We start from a 70-residue minibinder that lies across its target, an imm11 family protein from Bacteroidales, touching it with both strands and loops.

The target: MIFGISFSLSGVTAYSDFSKKSNRHKHFDLSQFCNPLLTISDKALSILENILIKNGEILDIKSPKGFYFFHCTNIIDALIEKESDIVWLDKERGWVSCINKFVLDKNKIQEQTIFRLPNVNCRYTFYGEEFKNLVLKHHLQGIHFDRYETIIIK

The starting binder: MTEEELRALVRKYVPPDRPLNVYRLDTPIRLEVPPVLVIPYVFLDDDGEPIAVVLVDPSGRELVFVAEDE

Predicted complex (target, then binder):
């Protein structure tokens, strides 16, 4: 199943939920079904482009319907490992399998809008309040600001 | 990987009557674990909506992502 997450200085999270139990026919402006890539519509791109281009790349996927990918390239080593609940793939190399509880360093992320963590295989892109506010203001469909995991900002 | 091999891989997760138009993206993306560059192959339906993505690393390993049905 496909998940996306965001971060917020207020502790709000977001993810994309395409579970088989959700209602069947949904249009989307945003989807994190491909974890390292955010799928975005023409509408979403026109609204979010300035935030997106500061934090990664927009990839043209040749969609006649006007979809693009965003790939976040802003890697911030924000995880406070000693306080986080990390499942390691290879601890000596620092390779993470998944994270059950995120504790993030506020000083490292307080100026950030979109970022990813190092050494985590394609799972988590964090979206801040500026991103969230634009998504809500413009009613962009397809991404949710709820999550399965706890995010604490210290 | 050939186009036919990629279609066969995606077809395991997508209904057989759903069209699959594949495009190879020119821009590789970097994964972190392991730290490798991968090539994205995007699958669109006839309307241009993204259905699936396959990320292929230099060793030929694949990560398959499928969007839910409409």
């Amino acid at each position: 199943m496909i998940f996306g997450i965001s971060f917020s200085l207020s502790g709000v999270t977001a993810y994309s939920d395409f579970s088989k139990k959700s209602n069947r026919h949904k249009h989307f402006d945003l989807s994190q079904f491909c974890n390292p890539l955010l799928t975005i519509s023409d509408k979403a791109l026109s609204i979010l482009e300035n935030i997106l281009i500061k934090n990664g790349e927009i990839l043209d996927i040749k969609s006649p319907k006007g979809f693009y990918f965003f790939h976040c390239t802003n890697i911030i080593d924000a995880l406070i490992e000693k306080e986080s609940d990390i499942v390691w793939l290879d601890k000596e190399r620092g390779w993470v399998s998944c994270i059950n509880k995120f504790v993030l360093d506020k000083n490292k992320i307080q100026e950030q809008t979109i970022f990813r963590l190092p050494n985590v295989n394609c799972r988590y892109t964090f979206y801040g309040e500026e991103f969230k506010n634009l998504v809500l203001k413009h009613h962009l469909q397809g991404i949710h600001f709820d999550r399965y995991e706890t995010i604490i900002i210290k | 990987m050939t186009e036919e091999e990629l279609r066969a891989l995606v077809r395991k997760y997508v209904p057989p009557d759903r069209p699959l138009n594949v495009y190879r993206l020119d821009t590789p993306i970097r994964l972190e674990v392991p730290p490798v560059l991968v090539i994205p192959y995007v699958f669109l339906d006839d309307d241009g909506e993204p259905i699936a993505v396959v990320l292929v690393d230099p060793s030929g390993r694949e990560l398959v992502f499928v969007a839910e049905d409409e």

The binder's L25 and V42 rest on target I61 and F69, while its P50, V53 and F65 gather around target F33. Binder I29 meets target P36, L37 and H71, and binder V33 reaches target W95 and N119 to N121.

All structures and outcomes here are computed, not measured: each effect comes from comparing predicted interfaces. Every design is built on the best so far, the incumbent.

## Design 1

We swap E to P at position 32, L to P at 44, F to L at 65 and E to P at 68, and the modelled interface deteriorates sharply. No reliable pose emerges. Binder F65 had covered target F33 through P36, and proline may disrupt the strand at 44, but we cannot single out a cause.

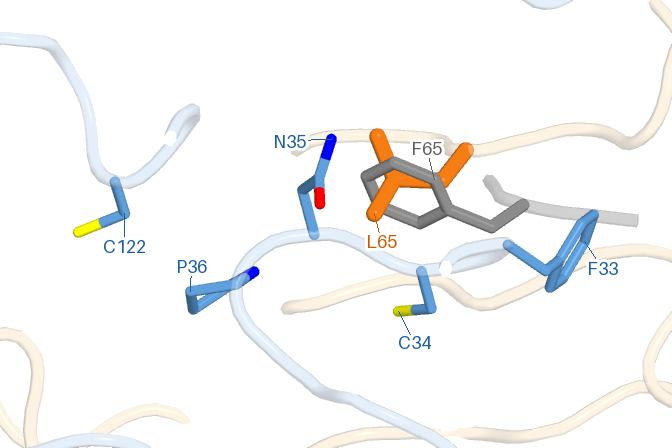
F to L at 65 beside target F33 to P36, with the old side chain gray, the new one orange and target residues blue. Only one of the repeated predictions is pictured each time, with dashes for its possible hydrogen bonds; only those that persist from model to model count as bonds in the text.

## Design 2

E to P at position 49 gives a better predicted binder, our new incumbent. The glutamate formed a salt bridge with target K65; proline instead lies against target F28 and F67. This aromatic patch seems to favor a compact nonpolar ring. Binder D26 also gains a salt bridge to target K62.

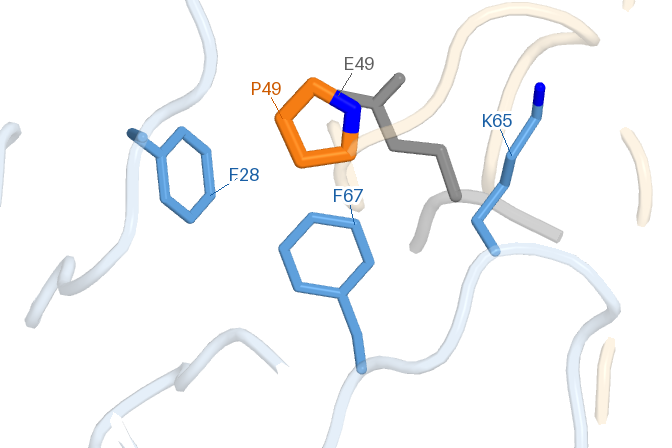
E to P at 49, with target F28, K65 and F67.

## Design 3

With I to M at position 29, the modelled interaction gets much weaker. Methionine touches the same target residues, P36, L37 and H71, yet the pose shifts and binder P34 leaves target W95. Perhaps branched isoleucine holds this strand in place better than a flexible chain does.

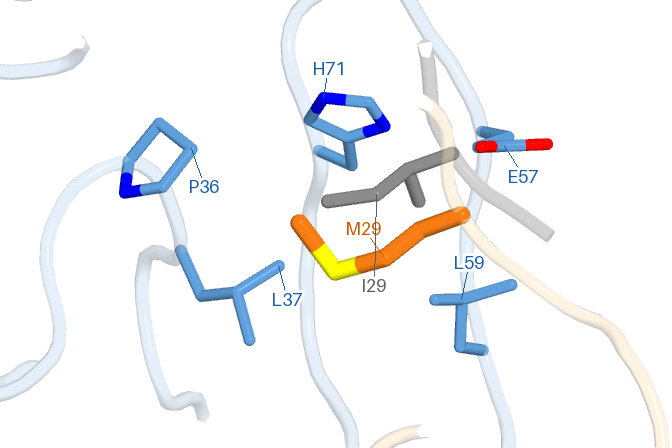
I to M at 29, with target P36, L37 and H71.

## Design 4

P to L at position 40 is predicted to destabilize the complex greatly. Leucine keeps proline's contact with target L37 and adds F69, but binder I29 loses target P36, and the salt bridge to target K62 goes. The extra bulk may displace its neighbors.

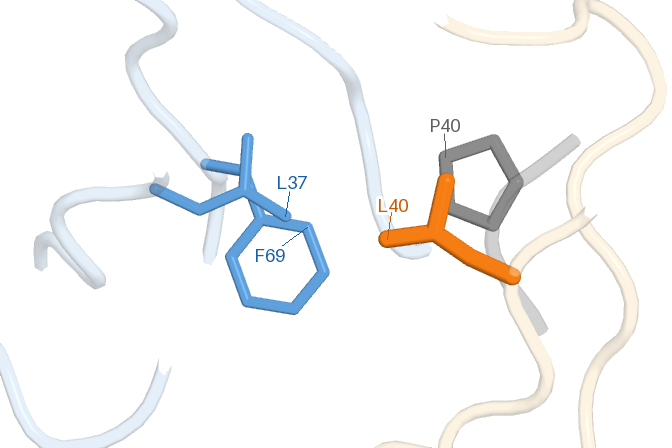
P to L at 40, with target L37 and F69.

## Design 5

Swap T to R at position 27 and the modelled interface improves, so we carry it forward. Threonine simply leaned on target L59. Arginine does too, while forming a salt bridge with target E57 and a hydrogen bond to the I58 backbone. Next door, binder D26 trades target K62 for hydrogen bonds with the backbone of target D60. A long, positive side chain appears to suit this acidic edge.

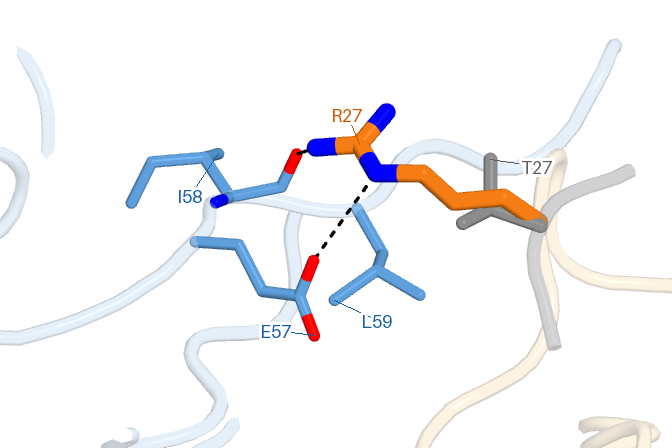
T to R at 27, with target E57, I58 and L59.

## Design 6

E to A at position 32 makes a poorer predicted binder. In the incumbent, glutamate forms a salt bridge with target R116 and a hydrogen bond to the N119 backbone. Alanine can make neither, and settles by target H71, T73 and I75 in a shifted pose. That polar reach probably helps position the loop.

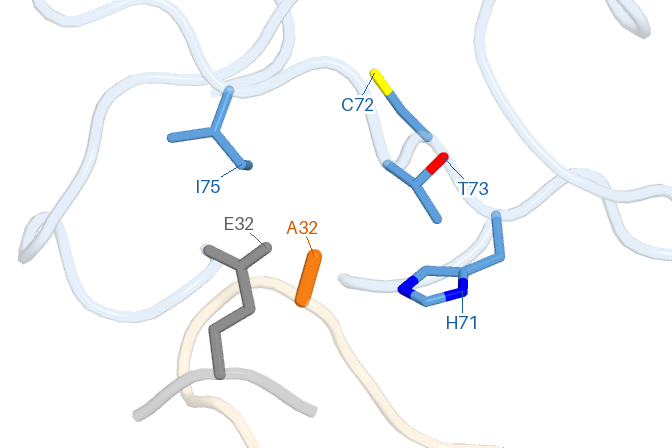
E to A at 32, with target H71, T73 and I75 and the old binder laid onto the new pose.

## Design 7

Here we swap Y to F at position 23, P to V at 50, I to L at 51 and E to Y at 68. The modelled interaction gets far weaker, with no dependable pose. Binder Y23 had touched target I61, and P50 had nestled among target F33, T39, F67 and F69. The other two were peripheral, though the effects cannot be separated.

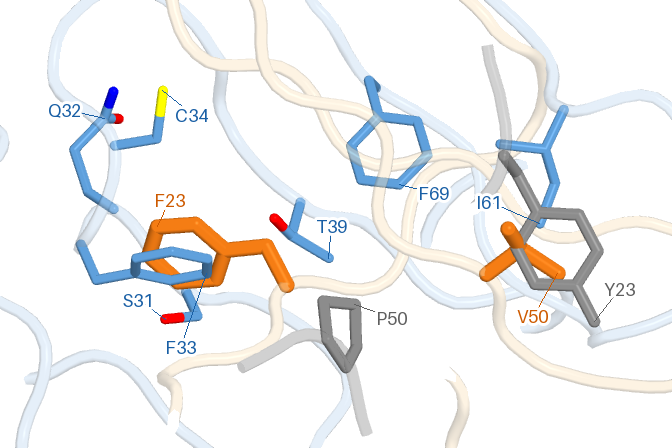
Y to F at 23 and P to V at 50, laid onto the earlier pose, near target F33, T39, I61 and F69.

## Design 8

After R to Y at position 27, the modelled interface deteriorates badly. Tyrosine hydrogen-bonds to target E57 and H71, but cannot keep arginine's salt bridge. The pose moves, and binder L25 loses target L59 and I61. Hydrogen bonding alone seems a poor substitute for a flexible positive chain.

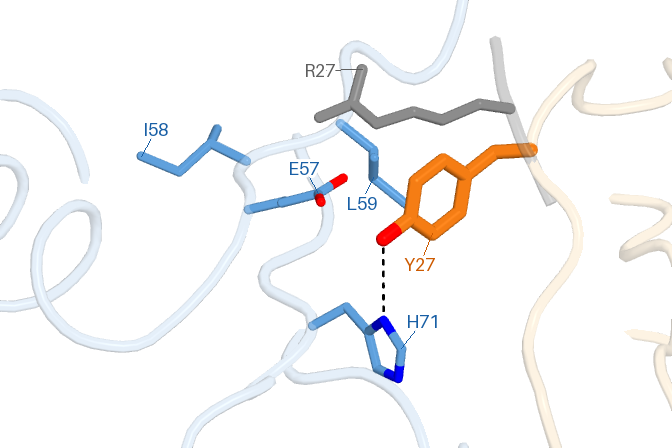
R to Y at 27, with target E57, L59 and H71.

## Design 9

R to L at position 27, V to L at 33, P to W at 35 and E to V at 70 together give a much poorer predicted binder. Its placement is uncertain. Leucine cannot pair with target E57, and the swaps at 33 and 35 add bulk near target W95; either could contribute.

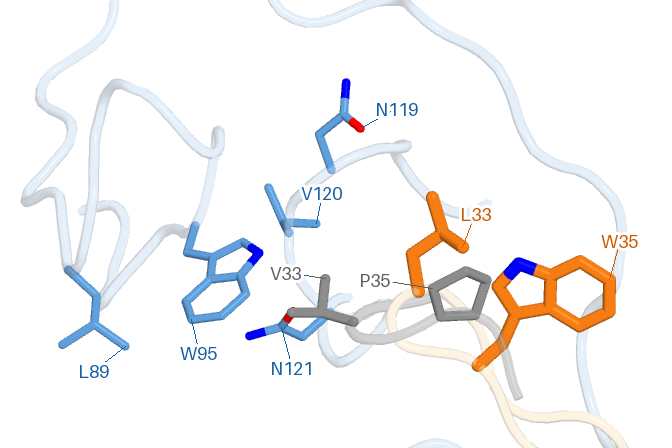
V to L at 33 and P to W at 35, with target W95 and N119 to N121.

## Design 10

E to Y at position 32 is predicted to destabilize the complex severely. Tyrosine lies against target I75 and N121, giving up glutamate's links to target R116 and N119. The binder shifts and its D26 loses target D60. As with alanine, fresh packing apparently fails to replace the polar anchoring.

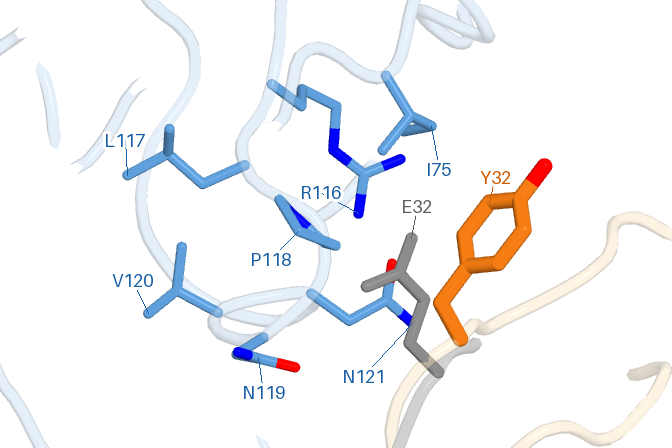
E to Y at 32, with target I75, R116, N119 and N121.

## Design 11

The swap is V to N at position 33, and the modelled interaction gets considerably weaker. Valine packed against target W95 and N119 to N121, with a backbone hydrogen bond to N121. Asparagine only grazes that loop, and the pose shifts. The tryptophan likely needs a nonpolar partner.

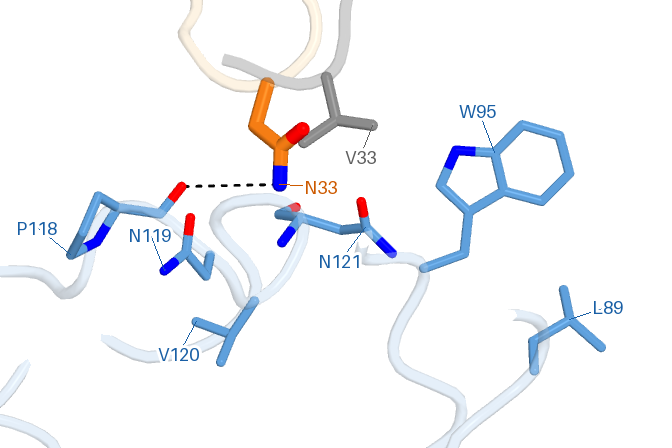
V to N at 33, with target W95 and P118 to N121.

## Design 12

P to L at position 50, on its own, yields a far poorer predicted binder. Proline sat among target F33, T39, F67 and F69; with leucine, no convincing pose is found. Since leucine is also nonpolar, I infer that proline's compact shape or its restraint on the backbone matters.

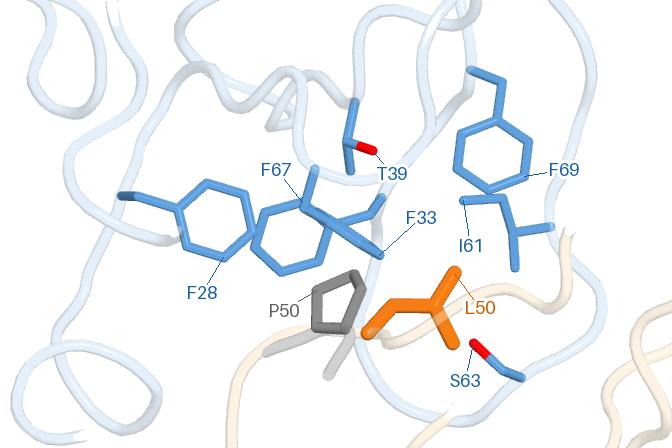
P to L at 50, with target F33, T39, F67 and F69.

## Design 13

With P to K at position 28, the modelled interface deteriorates. Proline only brushed target E57 and L59, and lysine finds no lasting partner, so direct contacts explain little. Binder D26 loses its hydrogen bonds to target D60, suggesting that proline shapes this loop.

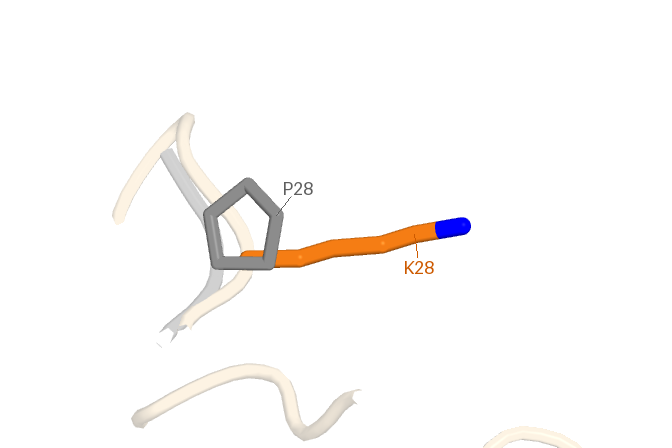
P to K at 28, with no target residue close enough to draw.

## Design 14

We swap L to A at position 25, R to K at 27, E to Q at 32 and L to R at 63. The combination is predicted to stabilize the complex and becomes the incumbent.

Alanine keeps target L59 and F69 but releases I61. Lysine preserves the salt bridge to target E57. Glutamine gives up the bridge to target R116 but hydrogen-bonds to the backbone of target L117 and N119, so charge appears dispensable at 32. Where leucine merely skimmed target C122, arginine packs against it and hydrogen-bonds to N121. No single swap can take the credit.

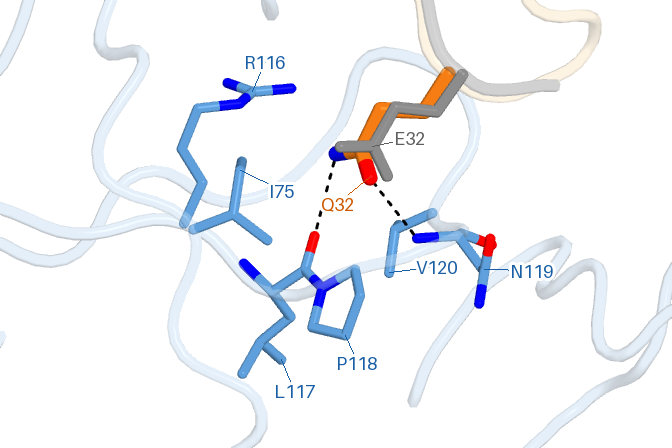
E to Q at 32, with target R116 to N119.

## Design 15

We swap D to K at position 26, P to I at 50, R to N at 63 and F to Q at 65, and the modelled interaction gets much weaker. Lysine gains a salt bridge to target D60. However, isoleucine loses target F28 and T39, asparagine loses target N121 and C122, and glutamine loses target F33 and P36. The pose shifts, and these losses together plausibly outweigh the new charge pair.

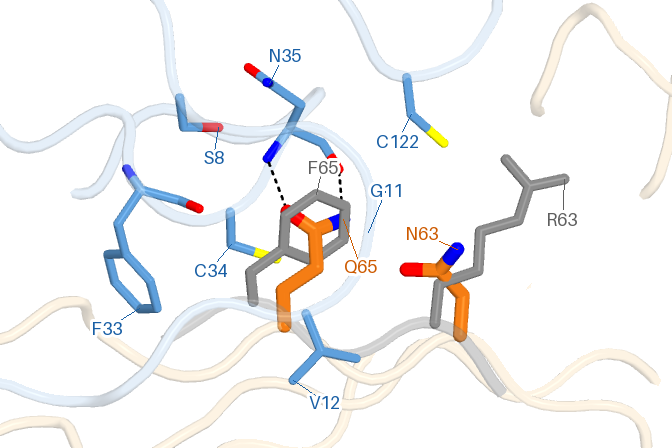
F to Q at 65 and R to N at 63, with target F33, C34, N35 and C122.

## Design 16

Y to I at position 23, L to I at 44, P to K at 50 and A to D at 67 are predicted to destabilize the complex heavily. No trustworthy pose remains. Binder Y23 and L44 had both touched target S63, while P50 and A67 had met target F33. Placing charges against that aromatic ring may be costly, though nothing isolates this effect.

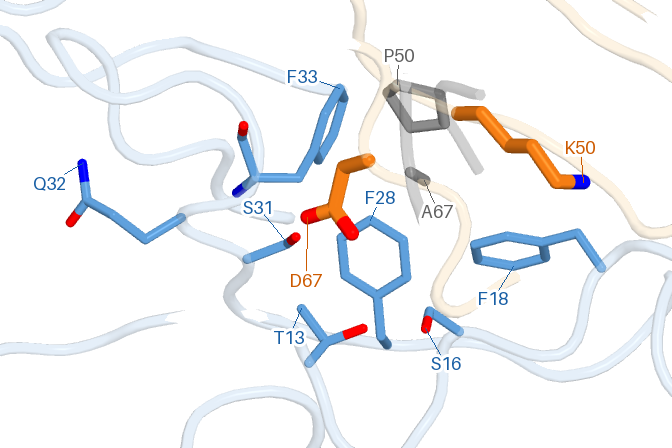
A to D at 67 and P to K at 50, laid onto the earlier pose, near target F18, F28 and F33.

## What this target wants

The best overall is design 14, a far better predicted binder than the start, with a confidently modelled interface. It carries A25, K27, Q32, P49 and R63.

Its sequence: MTEEELRALVRKYVPPDRPLNVYRADKPIRLQVPPVLVIPYVFLDDDGPPIAVVLVDPSGRERVFVAEDE

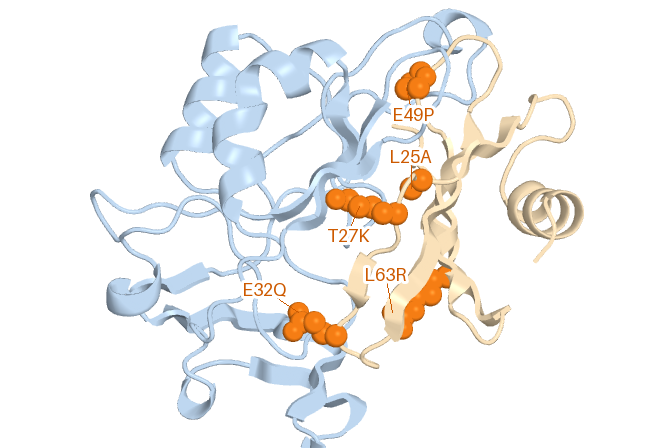
The final complex, with the target pale blue, the binder pale orange and side chains changed from the start as orange spheres.

The predictions favor compact prolines at binder positions 49 and 50, against the target's aromatic patch of F28, F33 and F67. They favor keeping binder I29 on target P36 and L37, and binder V33 on target W95. Binder F65 and R63 also contribute contacts, though neither is tested alone.

On the polar side, they favor arginine or lysine at binder position 27, facing target E57, and glutamate or glutamine at 32, reaching the backbone around target N119. Contact between binder D26 and the backbone of target D60 is worth preserving, as several poorer designs lose it.

The predictions argue against tyrosine at binder positions 27 or 32, alanine at 32, methionine at 29, asparagine at 33, and replacing the prolines at 28, 40 or 50. A new contact seems to help only when the surrounding fit survives.